The target is an acyl carrier protein from Micrococcaceae, a member of a family of small proteins that ferry growing acyl chains between enzymes.

Target sequence: MDNNLTSFQLLQSLLIERMSIDSDEIIPKASLRDDLGMDSLDALELVAGLDEDLGIKLSEEHLANLYTVQDVVHYIDRARAGDI

The site is a largely acidic surface, made of helical residues R18, M19, E25, S40, L41 and D42 and loop residues S20, D22, R33 and D35 through D39. The binder is a 126-residue nanobody.

Starting sequence: QVQLQESGGGLVQAGGSLRLSCAASGNILRIKVVGWYRQAPGKERELVASIDRLGSTDYADSVKGRFTISRDNAKNTVYLQMNSLKPEDTAVYYCAAAKKRPPSGTRLREEDVAYWGQGTQVTVSS

In silico complex, binder last:
């Protein structure tokens, strides 16, 4: 396992591979809804991908309170650190 | 790698009806919005109607109440039911698909369309 990947890199791979989002659109300030075009079905896929690929549980309710790529990166950081 | 195939165009008298179909194939999971554009001779191409994959619809003012967009997810097909047709509805109608929902409170823009059909002619005679 490659333990040197950043939370951003892990999220980037997930967004590209599962949701077909272009890599140049994945920037920290990008809005999940308004910039990346994610709808509620994409939200479910993100939740599933975090669990299946990273072992990180994220309820759809909590995802609704995350607005940007950086917000999700921060959540992944906290989960990897054991803080949640 | 999405293909859009239109059908249902033709010649119809004013007051008549047509139903256009747009069948999508390929990597359709990337498609968030499907719409119909039309272009009449000498005019810019304009959005007629759109529907997102959650069922939310949008219509141009000129067709509201006469046209209905709908979809059949089992067939990956979007329909445009056109009733009370007028000569000014004469145009080439294009199916269009986008990989992103428009920003909140806005409608599908032509520059955000990722895939186009070949177009089908609708001619409304007086």
């Amino acid at each position: 396992m490659d333990n040197n990947l950043t939370s951003f890199q892990l999220l980037q791979s997930l967004l590209i591979e599962r949701m077909s989002i272009d890599s140049d659109e994945i920037i920290p300030k990008a809005s999940l809804r308004d910039d990346l075009g994610m709808d509620s079905l994409d939200a479910l896929e993100l939740v599933a991908g975090l669990d299946e690929d990273l072992g990180i549980k994220l309820s759809e309710e909590h995802l609704a309170n995350l607005y940007t790529v950086q917000d999700v990166v921060h959540y992944i950081d906290r989960a990897r650190a054991g803080d949640i | 790698q999405v293909q859009l195939q239109e059908s249902g165009g033709g010649l119809v008298q004013a007051g008549g009806s047509l139903r256009l179909s747009c069948a999508a194939s390929g990597n359709i999971l990337r498609i968030k919005v499907v719409g119909w554009y039309r272009q009449a001779p000498g005019k810019e191409r304009e959005l007629v109607a759109s529907i997102d994959r959650l069922g939310s619809t949008d219509y141009a003012d000129s067709v509201k109440g006469r046209f209905t967009i709908s979809r059949d997810n089992a067939k990956n097909t979007v329909y445009l039911q056109m009733n009370s047709l007028k000569p000014e509805d004469t145009a080439v109608y294009y199916c269009a698909a986008a990989k992103k929902r428009p920003p909140s409170g806005t409608r599908l823009r032509e520059e955000d369309v990722a895939y186009w059909g070949q177009g089908t002619q609708v001619t409304v005679s007086s």

Numbering runs sequentially along each chain, without an antibody scheme. All structures and binding outcomes here are computed, and none has been measured. Each trial modifies the template, meaning the best design so far, and is compared with it.

## Trial 1: K32Q

Binder K32 is in CDR1, with no assignable contacts because the starting design has no reliable pose. K32Q reduces predicted binding. The variant is also poorly placed, though losing a positive charge could plausibly hurt against an acidic surface.

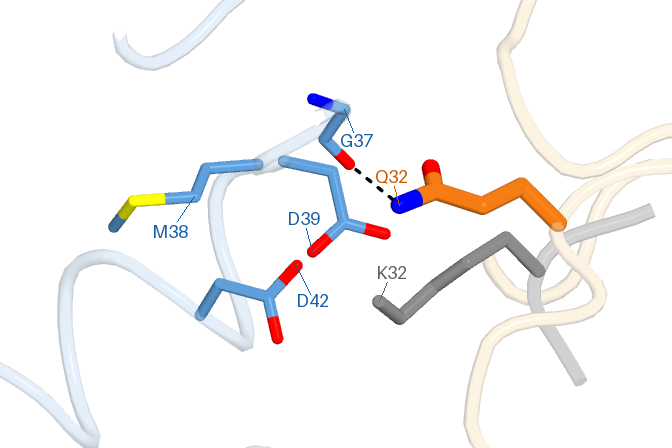
K32Q near target G37, M38, D39 and D42, with the old side chain gray, the new one orange and target residues blue. Only one of the repeated predictions is pictured each time, with dashes for its possible hydrogen bonds; the discussion ignores those that don't recur across predictions.

## Trial 2: R53N

This puts a neutral amide in place of a CDR2 arginine whose partners are unknown. Applied to the template, R53N is about neutral for predicted binding. The pose stays unresolved, so this says little about what R53 could do in a docked complex. The template stays.

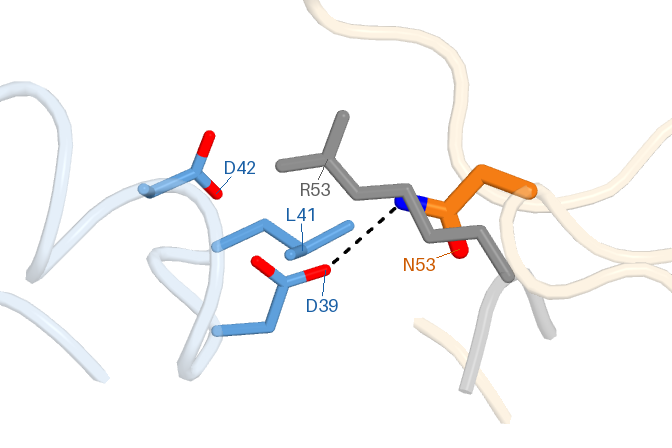
R53N beside target D39, L41 and D42.

## Trial 3: R53I/S104E

Binder R53 becomes hydrophobic and S104 in CDR3 becomes acidic; neither has defined contacts yet. The pair seems to hurt modelled binding, and still no pose emerges. Making the binder more negative may be the problem, but the two substitutions cannot be separated.

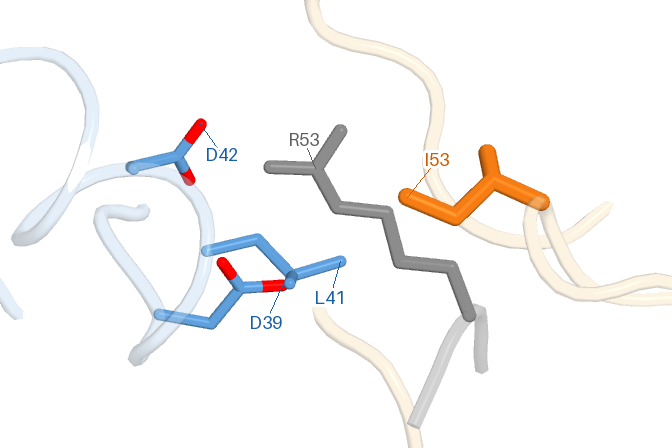
R53I with target D39, L41 and D42.

## Trial 4: K32Y/S104P

An aromatic ring goes into CDR1 and a proline into CDR3 of the same unplaced template. K32Y/S104P is predicted to be unfavorable for binding. With no trustworthy geometry, contacts cannot explain why.

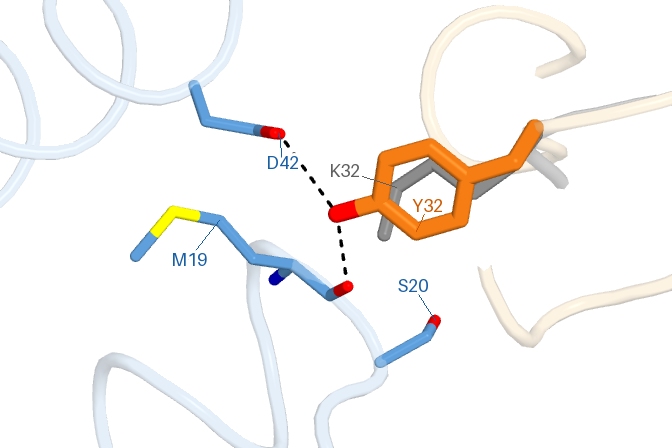
K32Y near target M19, S20 and D42, with the old binder laid onto the new pose.

## Trial 5: K32R

Binder K32, still without known partners, is swapped for the other strongly basic residue. The variant shows a predicted affinity gain and becomes the template.

There is now a credible pose, in which R32 forms a salt bridge with target D42 and a hydrogen bond to the backbone of M19. The charge is unchanged, so geometry is the likely reason: arginine's flat guanidinium group reaches farther than lysine's amine and can donate hydrogen bonds across a wider span.

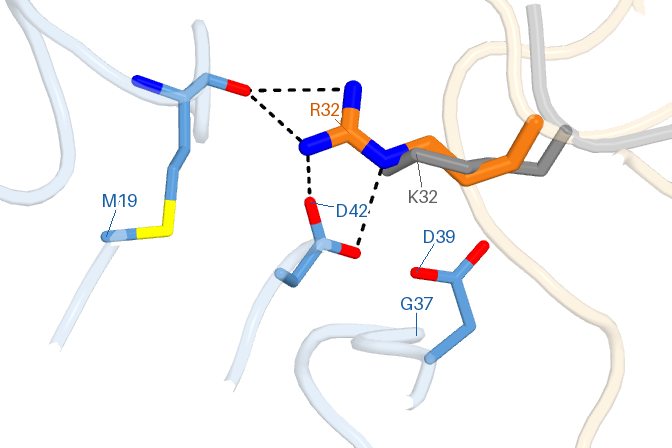
K32R among target M19, G37, D39 and D42.

## Trial 6: R32K/S104G

Binder R32 links target M19 and D42, while S104 hydrogen-bonds to target R33 and D34, engaging D34 through backbone as well. Predicted engagement drops sharply with this pair, and the pose dissolves. That fits the earlier behavior of lysine at 32, although the glycine may share the blame.

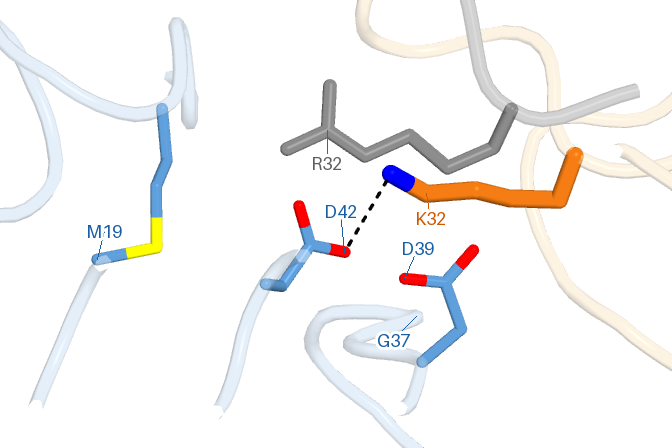
R32K among target M19, G37, D39 and D42.

## Trial 7: R101F

Binder R101 in CDR3 rests against target R33, G37 and D39 and makes a backbone-to-backbone hydrogen bond with G37. Its charge sits close to the like charge of R33. On this template, R101F strongly disfavors predicted binding and leaves no dependable pose. The contacts offer no clear explanation, since phenylalanine could in principle keep the backbone bond.

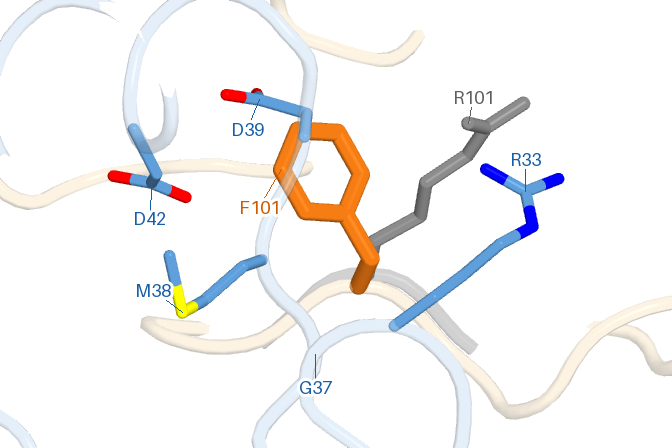
R101F near target R33, G37, M38, D39 and D42, with the variant laid onto the earlier design's pose.

## Trial 8: R30N/D58N

Binder R30 in CDR1 lies against target S20, and D58 in CDR2 has no consistent target contact. Together the substitutions seem to help modelled binding, and both are carried forward.

N30 still lies against S20 and N58 still has no regular partner, so the contacts do not account for the gain. Net charge is unchanged too, and neither substitution can be credited alone.

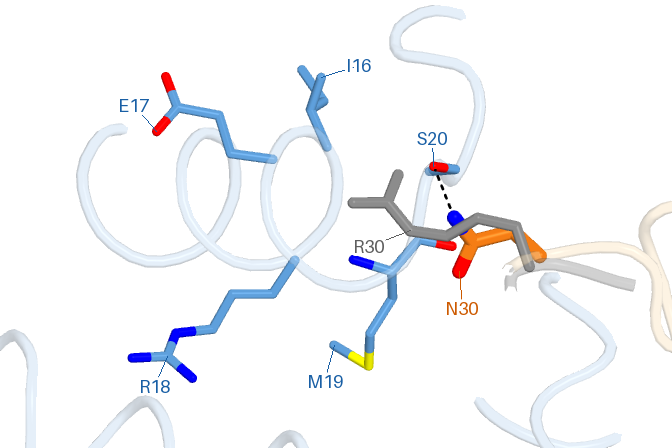
R30N beside target I16, E17, R18, M19 and S20.

## Trial 9: N27R

Binder N27 in CDR1 only grazes target S20. N27R is roughly neutral for predicted binding, and the template keeps its asparagine. The arginine finds no lasting contact, suggesting that extra positive charge does little without a partner.

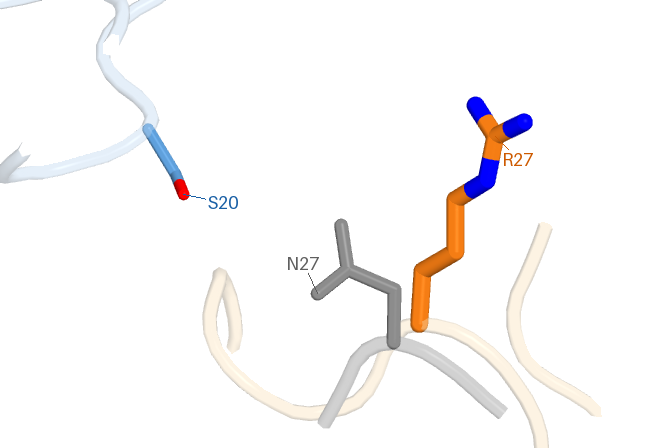
N27R near target S20.

## Trial 10: S104G

This time the serine that hydrogen-bonds to target R33 and D34 changes alone. The result is a predicted affinity loss. G104 makes no persistent contact, and packing is also lost between binder K100 and target E25, and between binder R101 and target R33. Removing the hydroxyl and adding flexibility probably loosens CDR3 more widely.

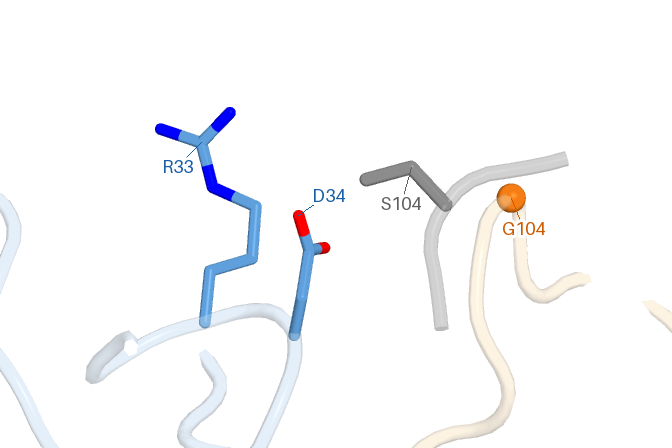
S104G with target R33 and D34.

## Trial 11: R32Y

Binder R32 packs and pairs with target D42 while bonding to the M19 backbone. Predicted engagement is greatly reduced by R32Y, and the binder no longer docks convincingly. Tyrosine offers length and a hydrogen-bond donor, but presumably cannot replace a charged group that holds both partners.

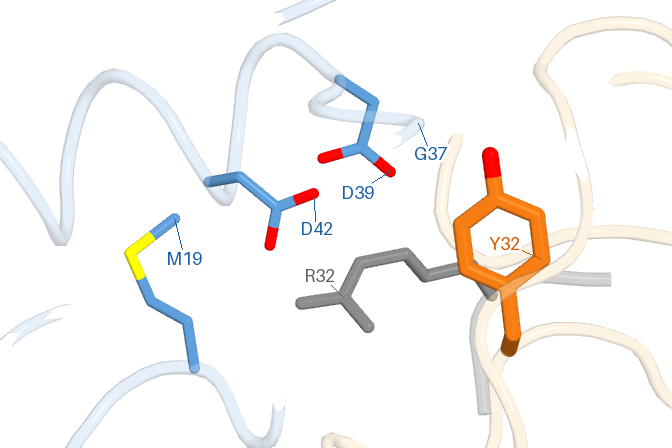
R32Y among target M19, G37, D39 and D42.

## Trial 12: R32L/K100F

Both substitutions are hydrophobic. Binder R32 holds target M19 and D42, while K100 in CDR3 salt-bridges to E25, hydrogen-bonds to the D35 backbone and packs against E25 and L36. Applied to the template, the pair heavily disfavors predicted binding, with no reliable pose remaining. Neither new side chain can supply those polar bonds, but their separate costs are unknown.

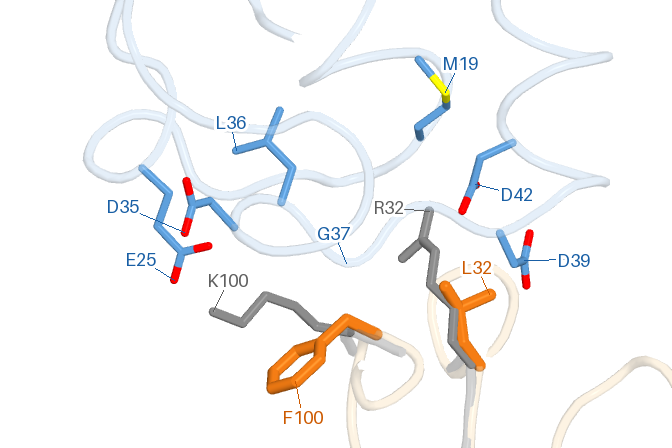
R32L/K100F near target M19, E25, D35, L36 and D42, with the variant laid onto the earlier design's pose.

## Trial 13: R101F

The substitution from trial 7 returns, now on a template carrying R30N/D58N. As before, binder R101 contacts target R33, G37 and D39, with its charge near that of R33. Here R101F seems to help modelled binding, and it joins the template.

F101 keeps the backbone bond with G37 and packs against R33 and D39. Relief of charge repulsion is a plausible benefit, and an aromatic ring is a good neighbor for arginine. Elsewhere, binder N27 gains a hydrogen bond to target S20, while K100 loses its packing on E25 and S104 loses its hydrogen bond to R33 and its backbone bond to D34.

The same repulsion was present in trial 7, so it cannot be the whole story. The benefit depends on the background, for reasons the contacts do not reveal.

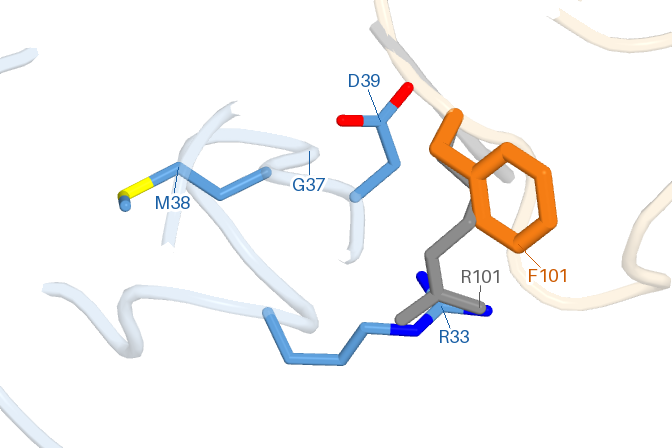
R101F against target R33, G37, M38 and D39.

## Trial 14: R32T

A small polar residue replaces the binder arginine that spans target M19 and D42. R32T is predicted to be highly unfavorable, and the pose is lost. Threonine is uncharged and probably too short to bridge the two.

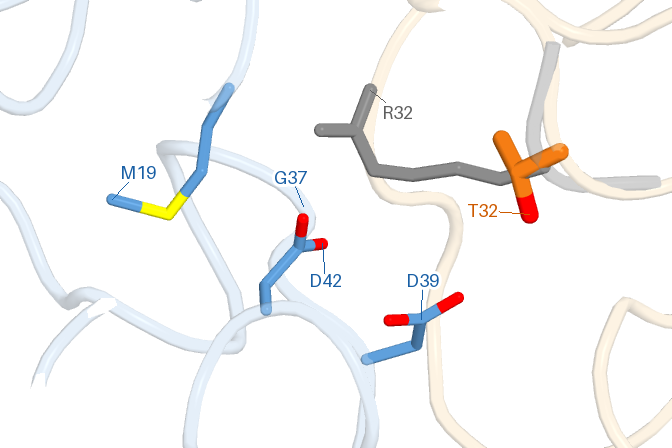
R32T near target M19, G37, D39 and D42, with the variant laid onto the earlier design's pose.

## Trial 15: K99S

Binder K99 in CDR3 forms a salt bridge with target D22. K99S gives a predicted affinity loss. The binder still docks, but S99 has no stable contact, so the missing ion pair is the likely cost.

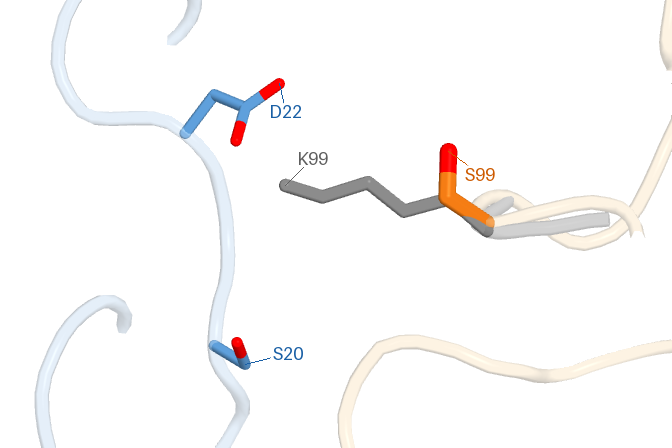
K99S near target S20 and D22.

## Trial 16: R32G

This removes the binder side chain bonded to target M19 and D42 altogether. Predicted engagement falls steeply, and no convincing pose survives. Glycine adds no bulk that could clash, which suggests that the arginine's own bonds are what the pose needs.

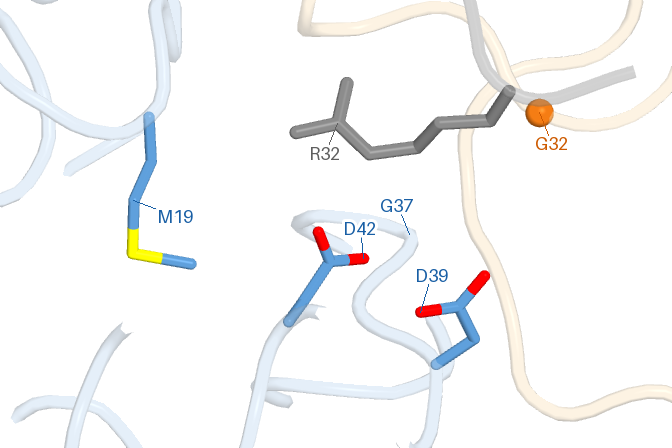
R32G among target M19, G37, D39 and D42.

## Trial 17: K100R

Binder K100 pairs with target E25, bonds to the D35 backbone and lies along L36 and G37. Applied to the template, K100R strongly disfavors predicted binding and leaves the pose undefined. Charge is preserved, so the likely issue is fit: this spot may accommodate a compact amine but not a broad guanidinium.

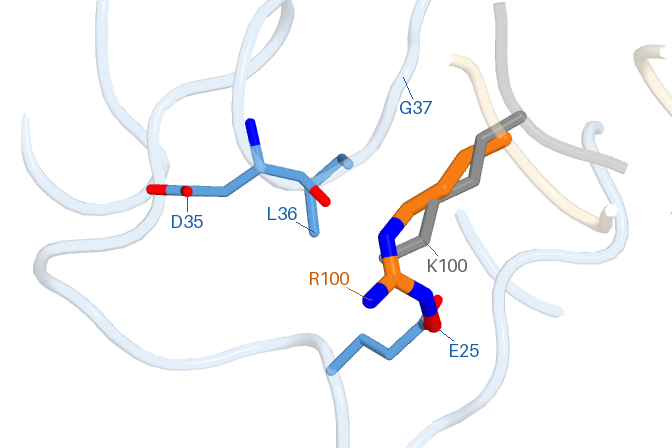
K100R among target E25, D35, L36 and G37.

## Trial 18: P102G

Binder P102 in CDR3 just brushes target R33. P102G seems to hurt modelled binding badly, and the pose disappears. So slight a contact cannot explain that; more likely, proline's rigidity holds neighboring K100 and F101 in position.

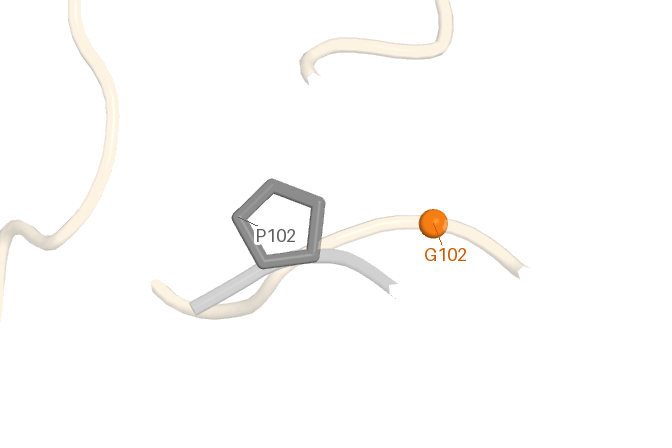
P102G, with no target residue close enough to be drawn.

## The best design and what the target wants

The best design is the template from trial 13, carrying R30N/K32R/D58N/R101F. Its predicted binding is far better than that of the start, although confidence in the modelled interface is only moderate.

Final sequence: QVQLQESGGGLVQAGGSLRLSCAASGNILNIRVVGWYRQAPGKERELVASIDRLGSTNYADSVKGRFTISRDNAKNTVYLQMNSLKPEDTAVYYCAAAKKFPPSGTRLREEDVAYWGQGTQVTVSS

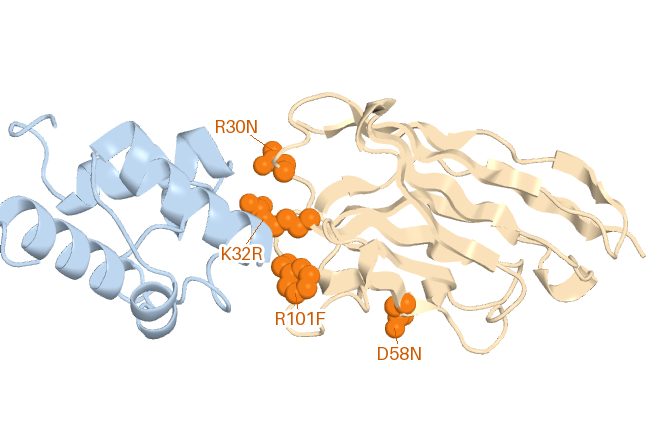
The whole final complex, with the target pale blue, the binder pale orange and side chains that differ from the start as orange spheres.

The predictions favor basic side chains individually fitted to the target's acidic residues and backbone. Binder position 32 wants arginine, linking target D42 and M19; no alternative tried gives a reliable pose. Position 100 favors lysine for target E25 and the D35 backbone, and K99 adds a useful salt bridge to D22. At 101, phenylalanine is preferred beside target R33, with its backbone bonded to G37, but only in the background containing N30 and N58.

In the final model, binder R53 also pairs with target D39 and D42, R53 and L54 pack against L41, and N27 hydrogen-bonds to S20. These roles are less well tested: R53 was varied only before a pose existed, L54 was never varied, and arginine at 27 made little difference on an earlier template.

The predictions argue against treating lysine and arginine as interchangeable, stripping the charge from 32 or 99, and putting glycine at CDR3 positions 102 or 104, where proline and serine appear to support the loop.